# Shaping an antibody interface against a polyketide cyclase

The starting design is an antibody Fv that sits across a largely helical, highly charged face of a polyketide cyclase from Streptosporangiales.

Target sequence: MAEFEATRGMPAESMVVFGVASDVEIMDRWLPQGLSVHGSGPGTVEADGSLVPGDGRHEGLFRASEDQLRVEWGGRDHPDYSGWLQVADSAAGTSEVTVHISLLDEAQSGGRAEEVRELLDRSLDRLADEVQRRVSDAG

Starting design: VH: EVQLVQSGAEVKKPGESLKISCKGSGYDFTQFNTGWVRQMPGKGLEWMGIIYRDGTTTRYSPSFQGQVTISADKSITTAYLQWSSLKASDTAMYYCARPTFSNGLIYWGQGTLVTVSS VL: DIVMTQTPLSSPVTLGQPASISCRSSQSSKLLDWPLEVSWLQQRPGQPPRLLIYDTKFRQSGVPDRFSGSGAGTDFTLKISRVEAEDVGVYYCMQDNHYPFTFGGGTKVEIK

Modelled complex:
């Protein structure tokens, strides 16, 4: 199993950032197509793309915990692809996000390890943009 | 107020070296990438490359790879564009630009005119 | 590299009339990438470029609402609902989803 992690400071307080990061309807704006998911029912998501094993479409579970500022997703029966995201407070008015992705087939993902790491870093840059957009709209 | 202030115009001869600067202020320089754009006289815009917010990682457009060096000094919030040996075809206006956190070149420097002639 | 093709090259427009600028990319998004989005830049004579629209449809702060962006896939459009004298200049589309970023060739908007 190959695992990838990225961390970035965010331009808003943790509750604002969590609201953006836990919104499944916009997850494809900041996660790339190969890693993104979309809602398919209460507490469930569907993932597709080259990094998700099988026919490219899998139903999974999605859980967001406001108390823990944590989002988790993964396969229902076995974790072919799973991820979590954690928001933490930092300096006043700011927060930090860590995203973690686990891929089952290390040989398949290992040949693309630099690509996946770069995609995660770029994803967090895009999440920061979505957070900034949310703050500006609310403002 | 976010500002990108570039170094002044340069008049150079072929074969000379040059380093021009772009100083960012009014924002946390370490949170944003800085890019460089060329505009030859009477022509459109060309993407040259970018330095990431870490101050060390660079990505160049293929036509500029090996032709210029992009660098930064985080302690003085300044990005640089550098030639080891100028050519007459380097005559152009050079802009620095700062994206949003990921993309969208939201802030632009005033430009640095570089003239390379015998 | 993603090639961005703008049309028209020149758009003379009567004051108060609309203008429409098209940008077409040589490819859409890749599987391990985001859907292609474009930025629109304005360059007035003698000035640096200025961001008008980012992520295809979002106006930058301070940009008048007569500017609007739209599109998806490989086809993108900037519209100016009523051209004003201050809108004279060159407009560029730019894809900024994938390095290296690439610009369209520009469209000159003029008052006729």
């Amino acid at each position: 199993m190959a695992e990838f992690e990225a961390t970035r400071g965010m331009p808003a307080e943790s509750m604002v950032v969590f609201g953006v990061a836990s919104d499944v309807e916009i997850m494809d704006r900041w996660l790339p197509q190969g890693l993104s998911v979309h809602g398919s029912g209460p507490g469930t998501v569907e993932a597709d793309g080259s990094l998700v094993p099988g026919d490219g479409r899998h139903e999974g579970l999605f859980r967001a915990s406001e108390d823990q500022l944590r989002v988790e997703w993964g396969g229902r029966d076995h974790p072919d692809y799973s991820g979590w995201l954690q928001v933490a407070d930092s300096a006043a008015g700011t927060s930090e996000v860590t995203v973690h992705i686990s891929l089952l087939d290390e040989a398949q993902s290992g040949g693309r390890a630099e690509e996946v790491r770069e995609l995660l870093d770029r994803s967090l840059d895009r999440l920061a943009d979505e957070v900034q957009r949310r703050v500006s709209d609310a403002g | 107020e976010v500002q990108l202030v570039q170094s002044g115009a340069e008049v150079k001869k072929p074969g000379e070296s040059l380093k021009i600067s772009c100083k960012g202020s009014g924002y946390d320089f370490t949170q944003f990438n800085t890019g460089w754009v060329r505009q030859m006289p009477g022509k459109g815009l060309e993407w040259m490359g970018i330095i990431y917010r870490d101050g060390t990682t660079t990505r160049y457009s293929p036509s500029f790879q090996g032709q210029v060096t992009i660098s930064a000094d985080k302690s003085i919030t300044t990005a640089y564009l550098q030639w080891s040996s100028l050519k007459a075809s380097d005559t152009a206006m050079y802009y620095c630009a700062r994206p949003t956190f990921s993309n969208g070149l939201i802030y632009w420097g005033q430009g640095t005119l570089v003239t390379v002639s015998s | 590299d993603i090639v961005m093709t703008q049309t028209p090259l020149s758009s003379p427009v009567t004051l108060g009339q609309p203008a429409s600028i098209s940008c077409r990319s040589s490819q859409s998004s890749k599987l391990l990438d985001w859907p292609l989005e474009v930025s629109w830049l304005q360059q007035r004579p003698g000035q640096p470029p200025r961001l008008l629209i980012y992520d295809t449809k979002f106006r930058q702060s301070g940009v008048p609402d007569r500017f609007s962006g739209s599109g998806a896939g490989t086809d993108f459009t900037l519209k100016i609902s009523r051209v004003e004298a201050e809108d004279v200049g060159v407009y560029y589309c730019m894809q900024d989803n994938h390095y290296p970023f690439t610009f369209g060739g520009g469209t000159k908007v003029e008052i006729k």

Antibody residues carry HC (heavy chain) or LC (light chain) and are numbered sequentially along each chain; unprefixed residues belong to the target. HC Thr100, HC Phe101 and HC Ser102 all hydrogen-bond to Asp129. LC Trp34 lies between the stretch from Trp30 to Pro32 and the helix bearing Leu119 and Arg122, while salt bridges reach Glu118, Arg122, Asp125 and Arg133.

The structures and the changes in binding are all computed, with no measurement to confirm them. Each round is compared with the working design, the best one so far.

## CDR-L1 and the heavy-chain loops

Problem: In round 1, what does LC P35D do in CDR-L1?

Solution: It ranks far lower and is dropped. LC Pro35 rests against Gln33, and the variant has no reliably modelled pose. Proline restricts the backbone, so the loop may depend on that stiffness in its present surroundings.

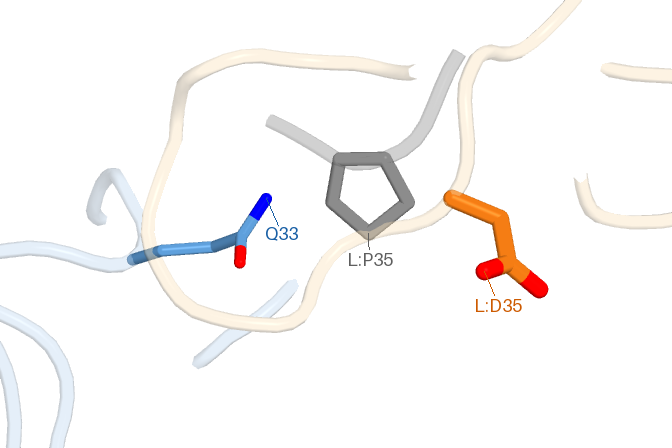
LC P35D is overlaid on the earlier pose near Gln33, with the old side chain gray, the new one orange and target residues blue. Here and below, any dashes link polar atoms that lie close in one sampled model; the text counts only contacts that most of the models share.

Problem: How do HC Y52F and HC R53K fare together in CDR-H2?

Solution: The pair comes out far behind in the prediction. HC Tyr52 only grazes Glu118, whereas HC Arg53 forms a salt bridge with Asp125 and lies against the like-charged Arg8. Lysine keeps the charge but may miss arginine's geometry. With no dependable pose, neither substitution can be singled out.

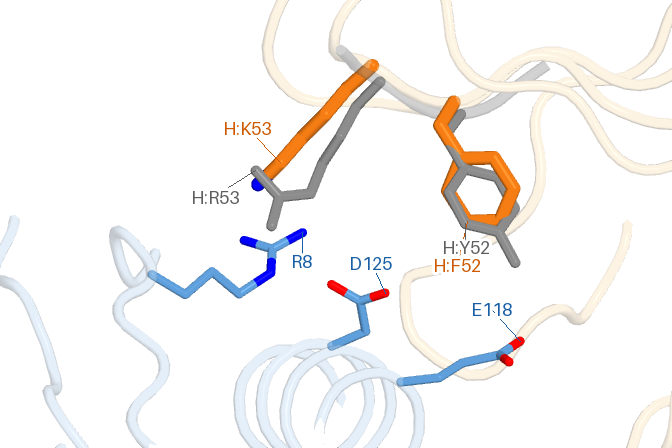
HC Y52F and HC R53K are overlaid on the earlier pose beside Arg8, Glu118 and Asp125.

Problem: What follows from LC W34G in CDR-L1?

Solution: The variant is predicted to bind far more weakly, and its placement is uncertain. LC Trp34 hydrogen-bonds to the backbone of Trp30 and Leu31 and presses against them, along with Pro32, Leu119, Arg122, Ser123 and Arg126. Glycine probably leaves this space empty and loosens the loop.

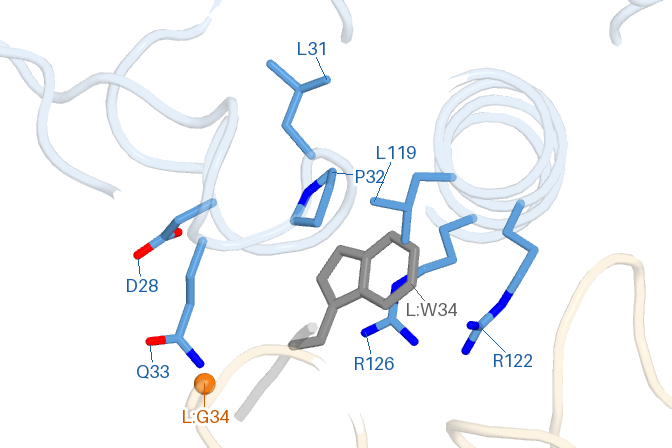
LC W34G is superimposed on the earlier pose near Leu31, Pro32, Leu119 and Arg122.

Problem: How does CDR-H3 respond to HC S102T?

Solution: The substitution is predicted to be very harmful. HC Ser102 fits against Asp125 and Arg126 and hydrogen-bonds to Asp129 through backbone and side chain. Threonine retains a hydroxyl, but its extra methyl may crowd the site; no trustworthy pose is available to check.

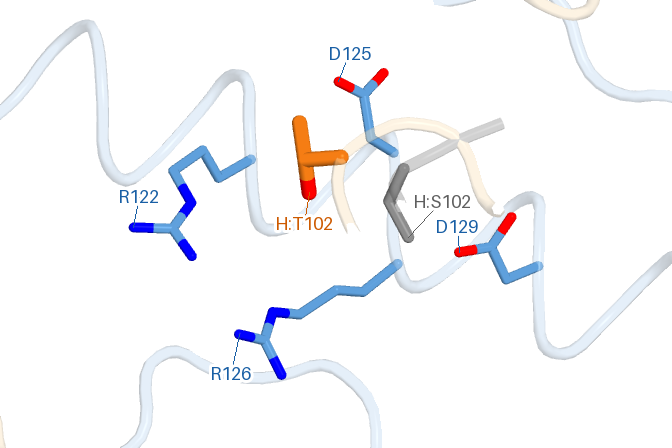
HC S102T appears with Arg122, Asp125, Arg126 and Asp129.

Problem: What about HC F101N, one position earlier?

Solution: It ranks far lower, with no settled pose. HC Phe101 contacts Arg8, Pro11, Ala128 and Asp129, and its backbone hydrogen-bonds to Asp129. Small, polar asparagine could keep that bond but presumably cannot replace the ring's broad surface.

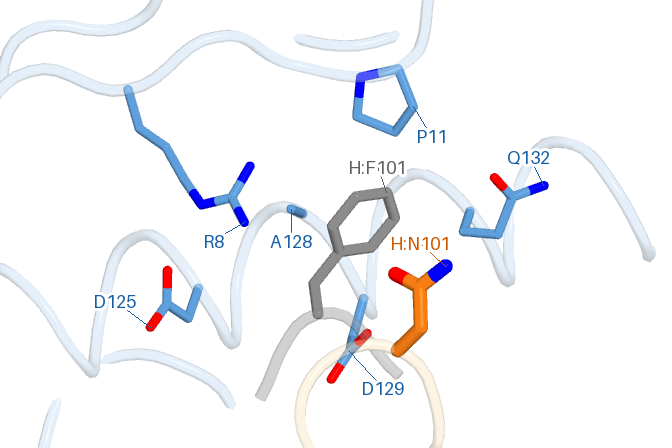
HC F101N is overlaid on the earlier pose near Arg8, Pro11, Ala128 and Asp129.

Problem: Back in CDR-L1, does LC L32I change anything?

Solution: Yes, predicted binding is much weaker. LC Leu32 leans on Leu51 and Arg112, and the variant cannot be placed reliably. Isoleucine branches closer to the backbone, which may disturb the loop, though the contacts do not explain so large a drop.

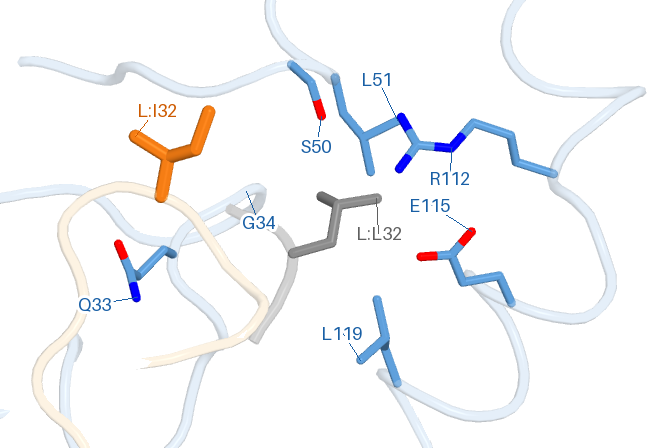
LC L32I is laid onto the earlier pose beside Leu51, Arg112, Glu115 and Leu119.

Problem: Where do HC N103I in CDR-H3 and LC K30R in CDR-L1 leave the design?

Solution: It falls far behind in the prediction and lacks a clear pose. HC Asn103 only brushes Arg126 and Asp129, as LC Lys30 does Gln33. These faint contacts explain neither the loss nor which substitution causes it.

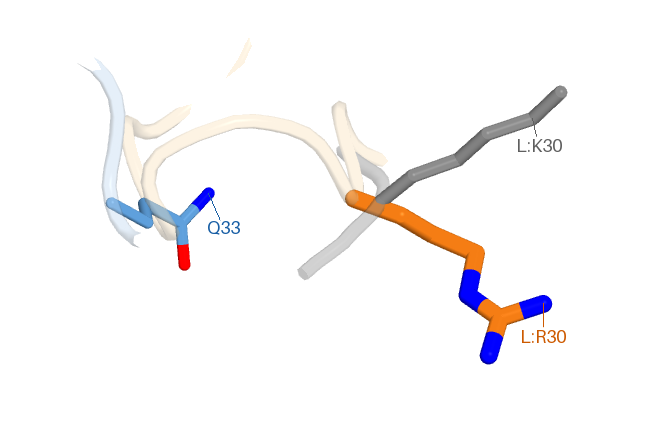
LC K30R is overlaid on the earlier pose next to Gln33.

Problem: What does HC Q31N do in CDR-H1?

Solution: It is predicted to be harmless, but brings no gain and is not kept. The shorter residue retains the backbone hydrogen bond to Arg8 and loses the side-chain one, suggesting that the latter contributes little.

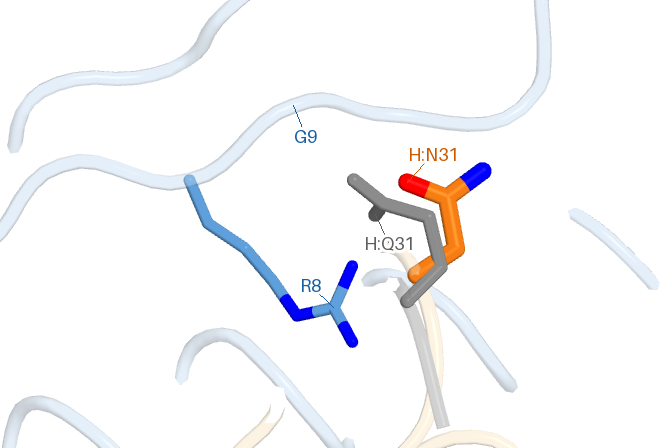
HC Q31N is shown beside Arg8 and Gly9.

Problem: How does HC T100D in CDR-H3 combine with LC D33H in CDR-L1?

Solution: The pair ranks far lower, without a credible pose, so the starting design remains the working design. HC Thr100 hydrogen-bonds to Asp129, which an aspartate could repel. LC Asp33 makes a backbone hydrogen bond with Gln33 and a salt bridge with Arg122, and histidine lacks the charge for that bridge. Either substitution could be responsible.

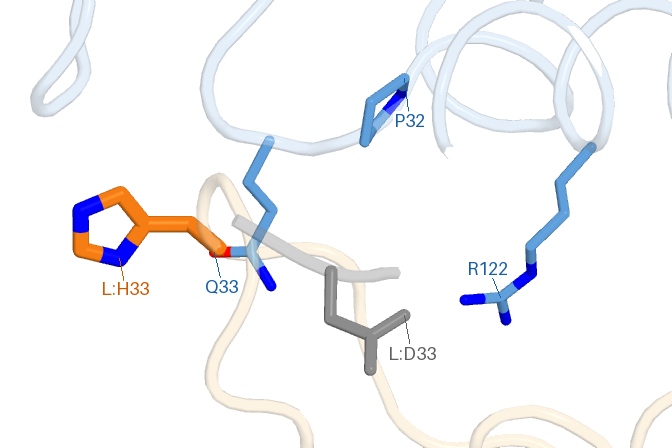
LC D33H is superimposed on the earlier pose with Pro32, Gln33 and Arg122.

## Along the helix from Arg112 to Arg133

Problem: In round 10, what does HC G104Q do in CDR-H3?

Solution: The modelled interface improves, and this becomes the working design. HC Gly104 has no steady target contact, and glutamine only skims Asp129 and Arg133, but the pose shifts. LC Glu37 now meets Gln33, LC Tyr54 lies against Arg133, and LC Asp55 gains a salt bridge with Arg126. Meanwhile, Arg8 loses its hydrogen bonds to HC Gln31 and its packing with HC Arg53. The benefit seems indirect, arising from closer engagement of the light chain.

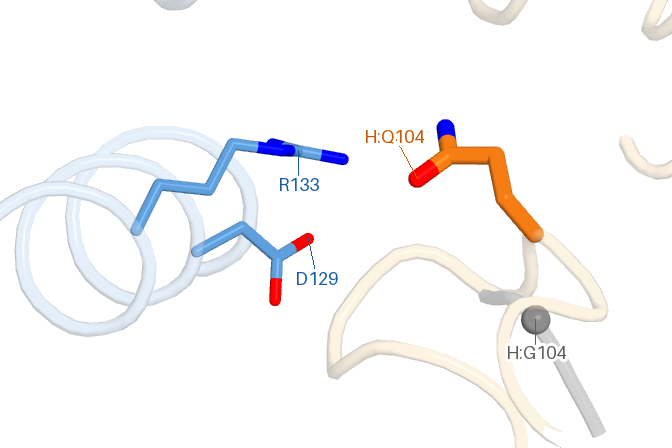
HC G104Q appears with Asp129 and Arg133.

Problem: How does LC L32Y fare in CDR-L1?

Solution: It is predicted to bind more weakly and is set aside. In the shifted pose, LC Leu32 lightly touches Leu51, Arg112, Glu115, Val116 and Leu119. Tyrosine settles against Glu115, but its larger, more polar side chain may suit this partly hydrophobic space less well.

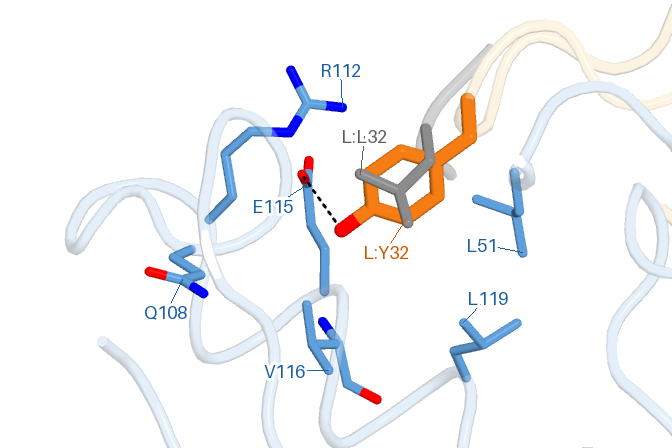
LC L32Y is shown among Leu51, Arg112, Glu115, Val116 and Leu119.

Problem: What is the effect of LC N97E in CDR-L3?

Solution: The ranking is essentially unchanged, so asparagine stays. Glutamate turns a glancing contact with Arg122 into packing and a salt bridge. The cost of pulling water away from the charges may cancel the gain.

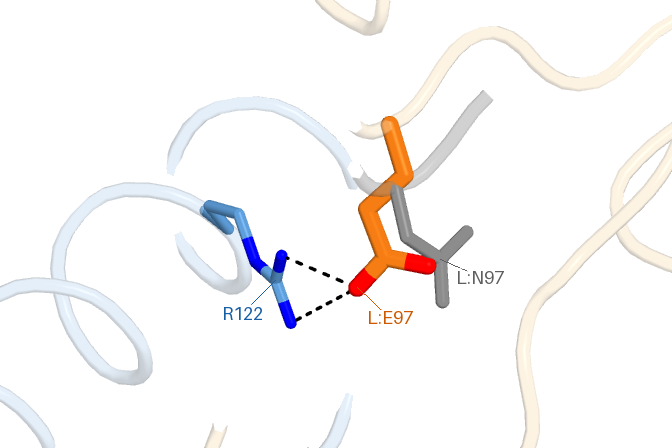
LC N97E is drawn next to Arg122.

Problem: What happens with HC F32L in CDR-H1 plus LC L31F in CDR-L1?

Solution: Together they are predicted to be very harmful and are discarded. HC Phe32 hardly reaches Gln132, while LC Leu31 nestles against Glu115, Glu118 and Arg122. A ring might crowd that helix, or the smaller heavy-chain residue might unsettle its own loop. The uncertain pose cannot separate these possibilities.

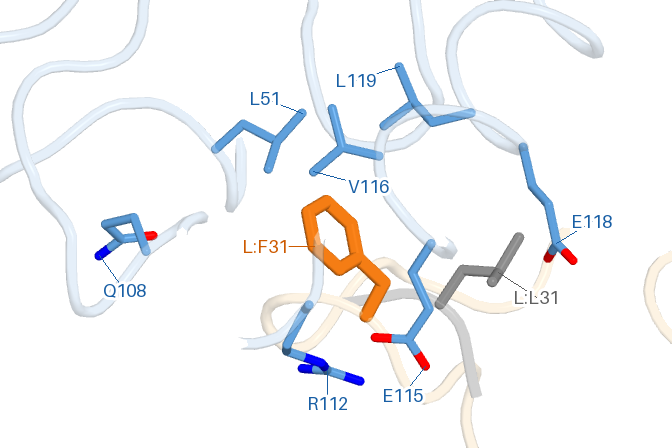
LC L31F appears near Arg112, Glu115, Glu118 and Leu119.

## Around Gln33 and the edges of the interface

Problem: In round 14, how does LC P35D fare alongside LC Q60E in CDR-L2?

Solution: The pair comes out ahead in the prediction, and both join the working design. LC Asp35 replaces proline's packing against Gln33 with a backbone hydrogen bond. LC Glu60 turns a faint contact with Arg133 into a salt bridge, and LC Leu32 gains packing against Glu115. LC P35D alone ranks far lower in round 1, so the shifted pose or its partner may make the difference; neither substitution earns sole credit.

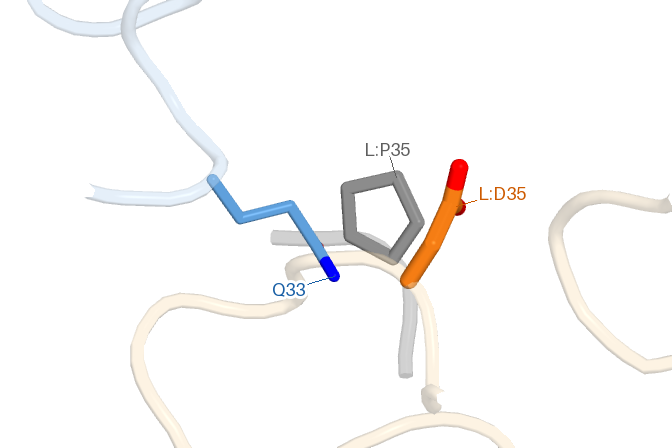
LC P35D is shown beside Gln33.

Problem: What does LC W34L do in CDR-L1?

Solution: It is predicted to bind more tightly and is carried forward. By now, LC Trp34 packs only against Pro32, Gln33 and Leu119. Leucine keeps the Gln33 and Leu119 contacts, while LC Asp33 gains a salt bridge with Arg112. Leucine plausibly supplies hydrophobic bulk that glycine lacks while letting the loop adjust, although the glycine variant belongs to an earlier background.

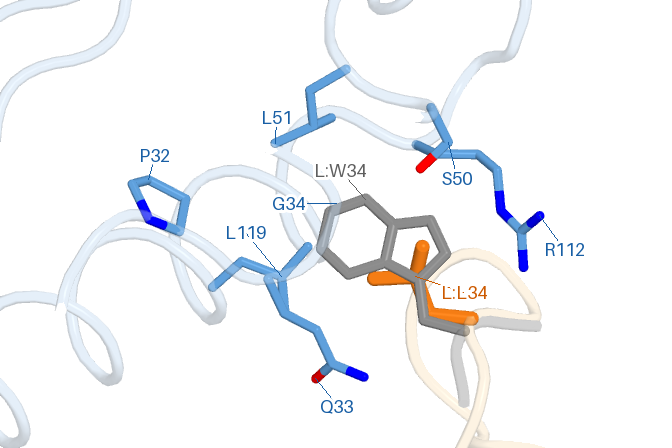
LC W34L is drawn with Pro32, Gln33, Arg112 and Leu119.

Problem: How does HC Y52F perform alone in CDR-H2?

Solution: Predicted binding holds steady, and tyrosine stays. Neither ring makes lasting contact with the target. This points toward HC R53K as the trouble in round 2, though only tentatively, since the pose has shifted.

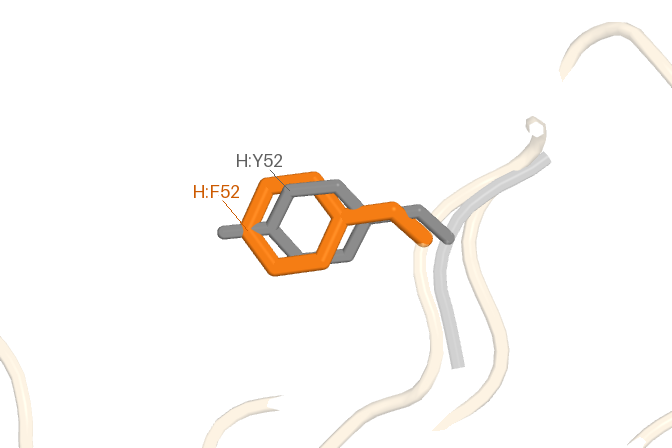
HC Y52F is shown with no target residue close enough to draw.

Problem: What comes of LC D33E in CDR-L1?

Solution: It ranks about level, and the working design keeps aspartate. Both acids form a salt bridge with Arg112, suggesting that charge matters more than length here.

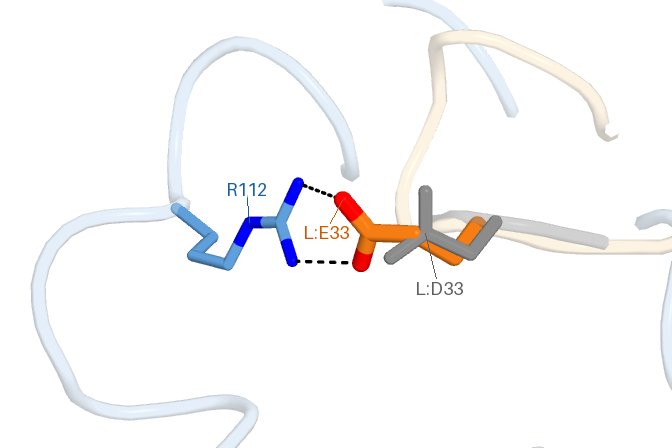
LC D33E appears beside Arg112.

## The whole interface

The best design carries HC G104Q, LC W34L, LC P35D and LC Q60E. It ranks far above the start and has a confidently predicted interface.

Final design: VH: EVQLVQSGAEVKKPGESLKISCKGSGYDFTQFNTGWVRQMPGKGLEWMGIIYRDGTTTRYSPSFQGQVTISADKSITTAYLQWSSLKASDTAMYYCARPTFSNQLIYWGQGTLVTVSS VL: DIVMTQTPLSSPVTLGQPASISCRSSQSSKLLDLDLEVSWLQQRPGQPPRLLIYDTKFRESGVPDRFSGSGAGTDFTLKISRVEAEDVGVYYCMQDNHYPFTFGGGTKVEIK

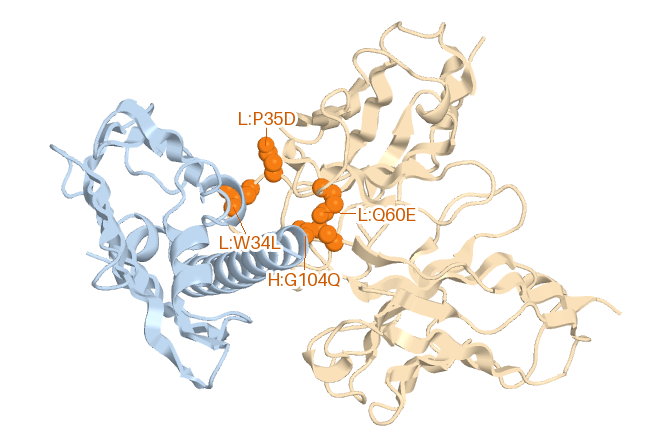
The final complex shows the target in pale blue, the binder in pale orange and side chains that differ from the start as orange spheres.

The predictions favor a CDR-H3 that surrounds Asp129 with hydrogen bonds, using small hydroxyl side chains at HC Thr100 and HC Ser102 and the backbone of HC Phe101, whose ring covers the helix. HC Gln104 appears to support a pose that engages more of the light chain.

In CDR-L1, they favor leucines at LC positions 31, 32 and 34, gathered around Leu119, with a backbone hydrogen bond linking LC Asp35 and Gln33. Acids complement the target's arginines: LC Asp33 or LC Glu33 for Arg112, LC Asp55 for Arg126, and LC Glu60 for Arg133. An added salt bridge to Arg122, however, brings no predicted gain.

The predictions argue against threonine at HC position 102, asparagine at HC position 101, glycine at LC position 34, and isoleucine or tyrosine at LC position 32. Each preference belongs to the design in which it is modelled, so a substitution can merit another look once the pose or its neighbors change.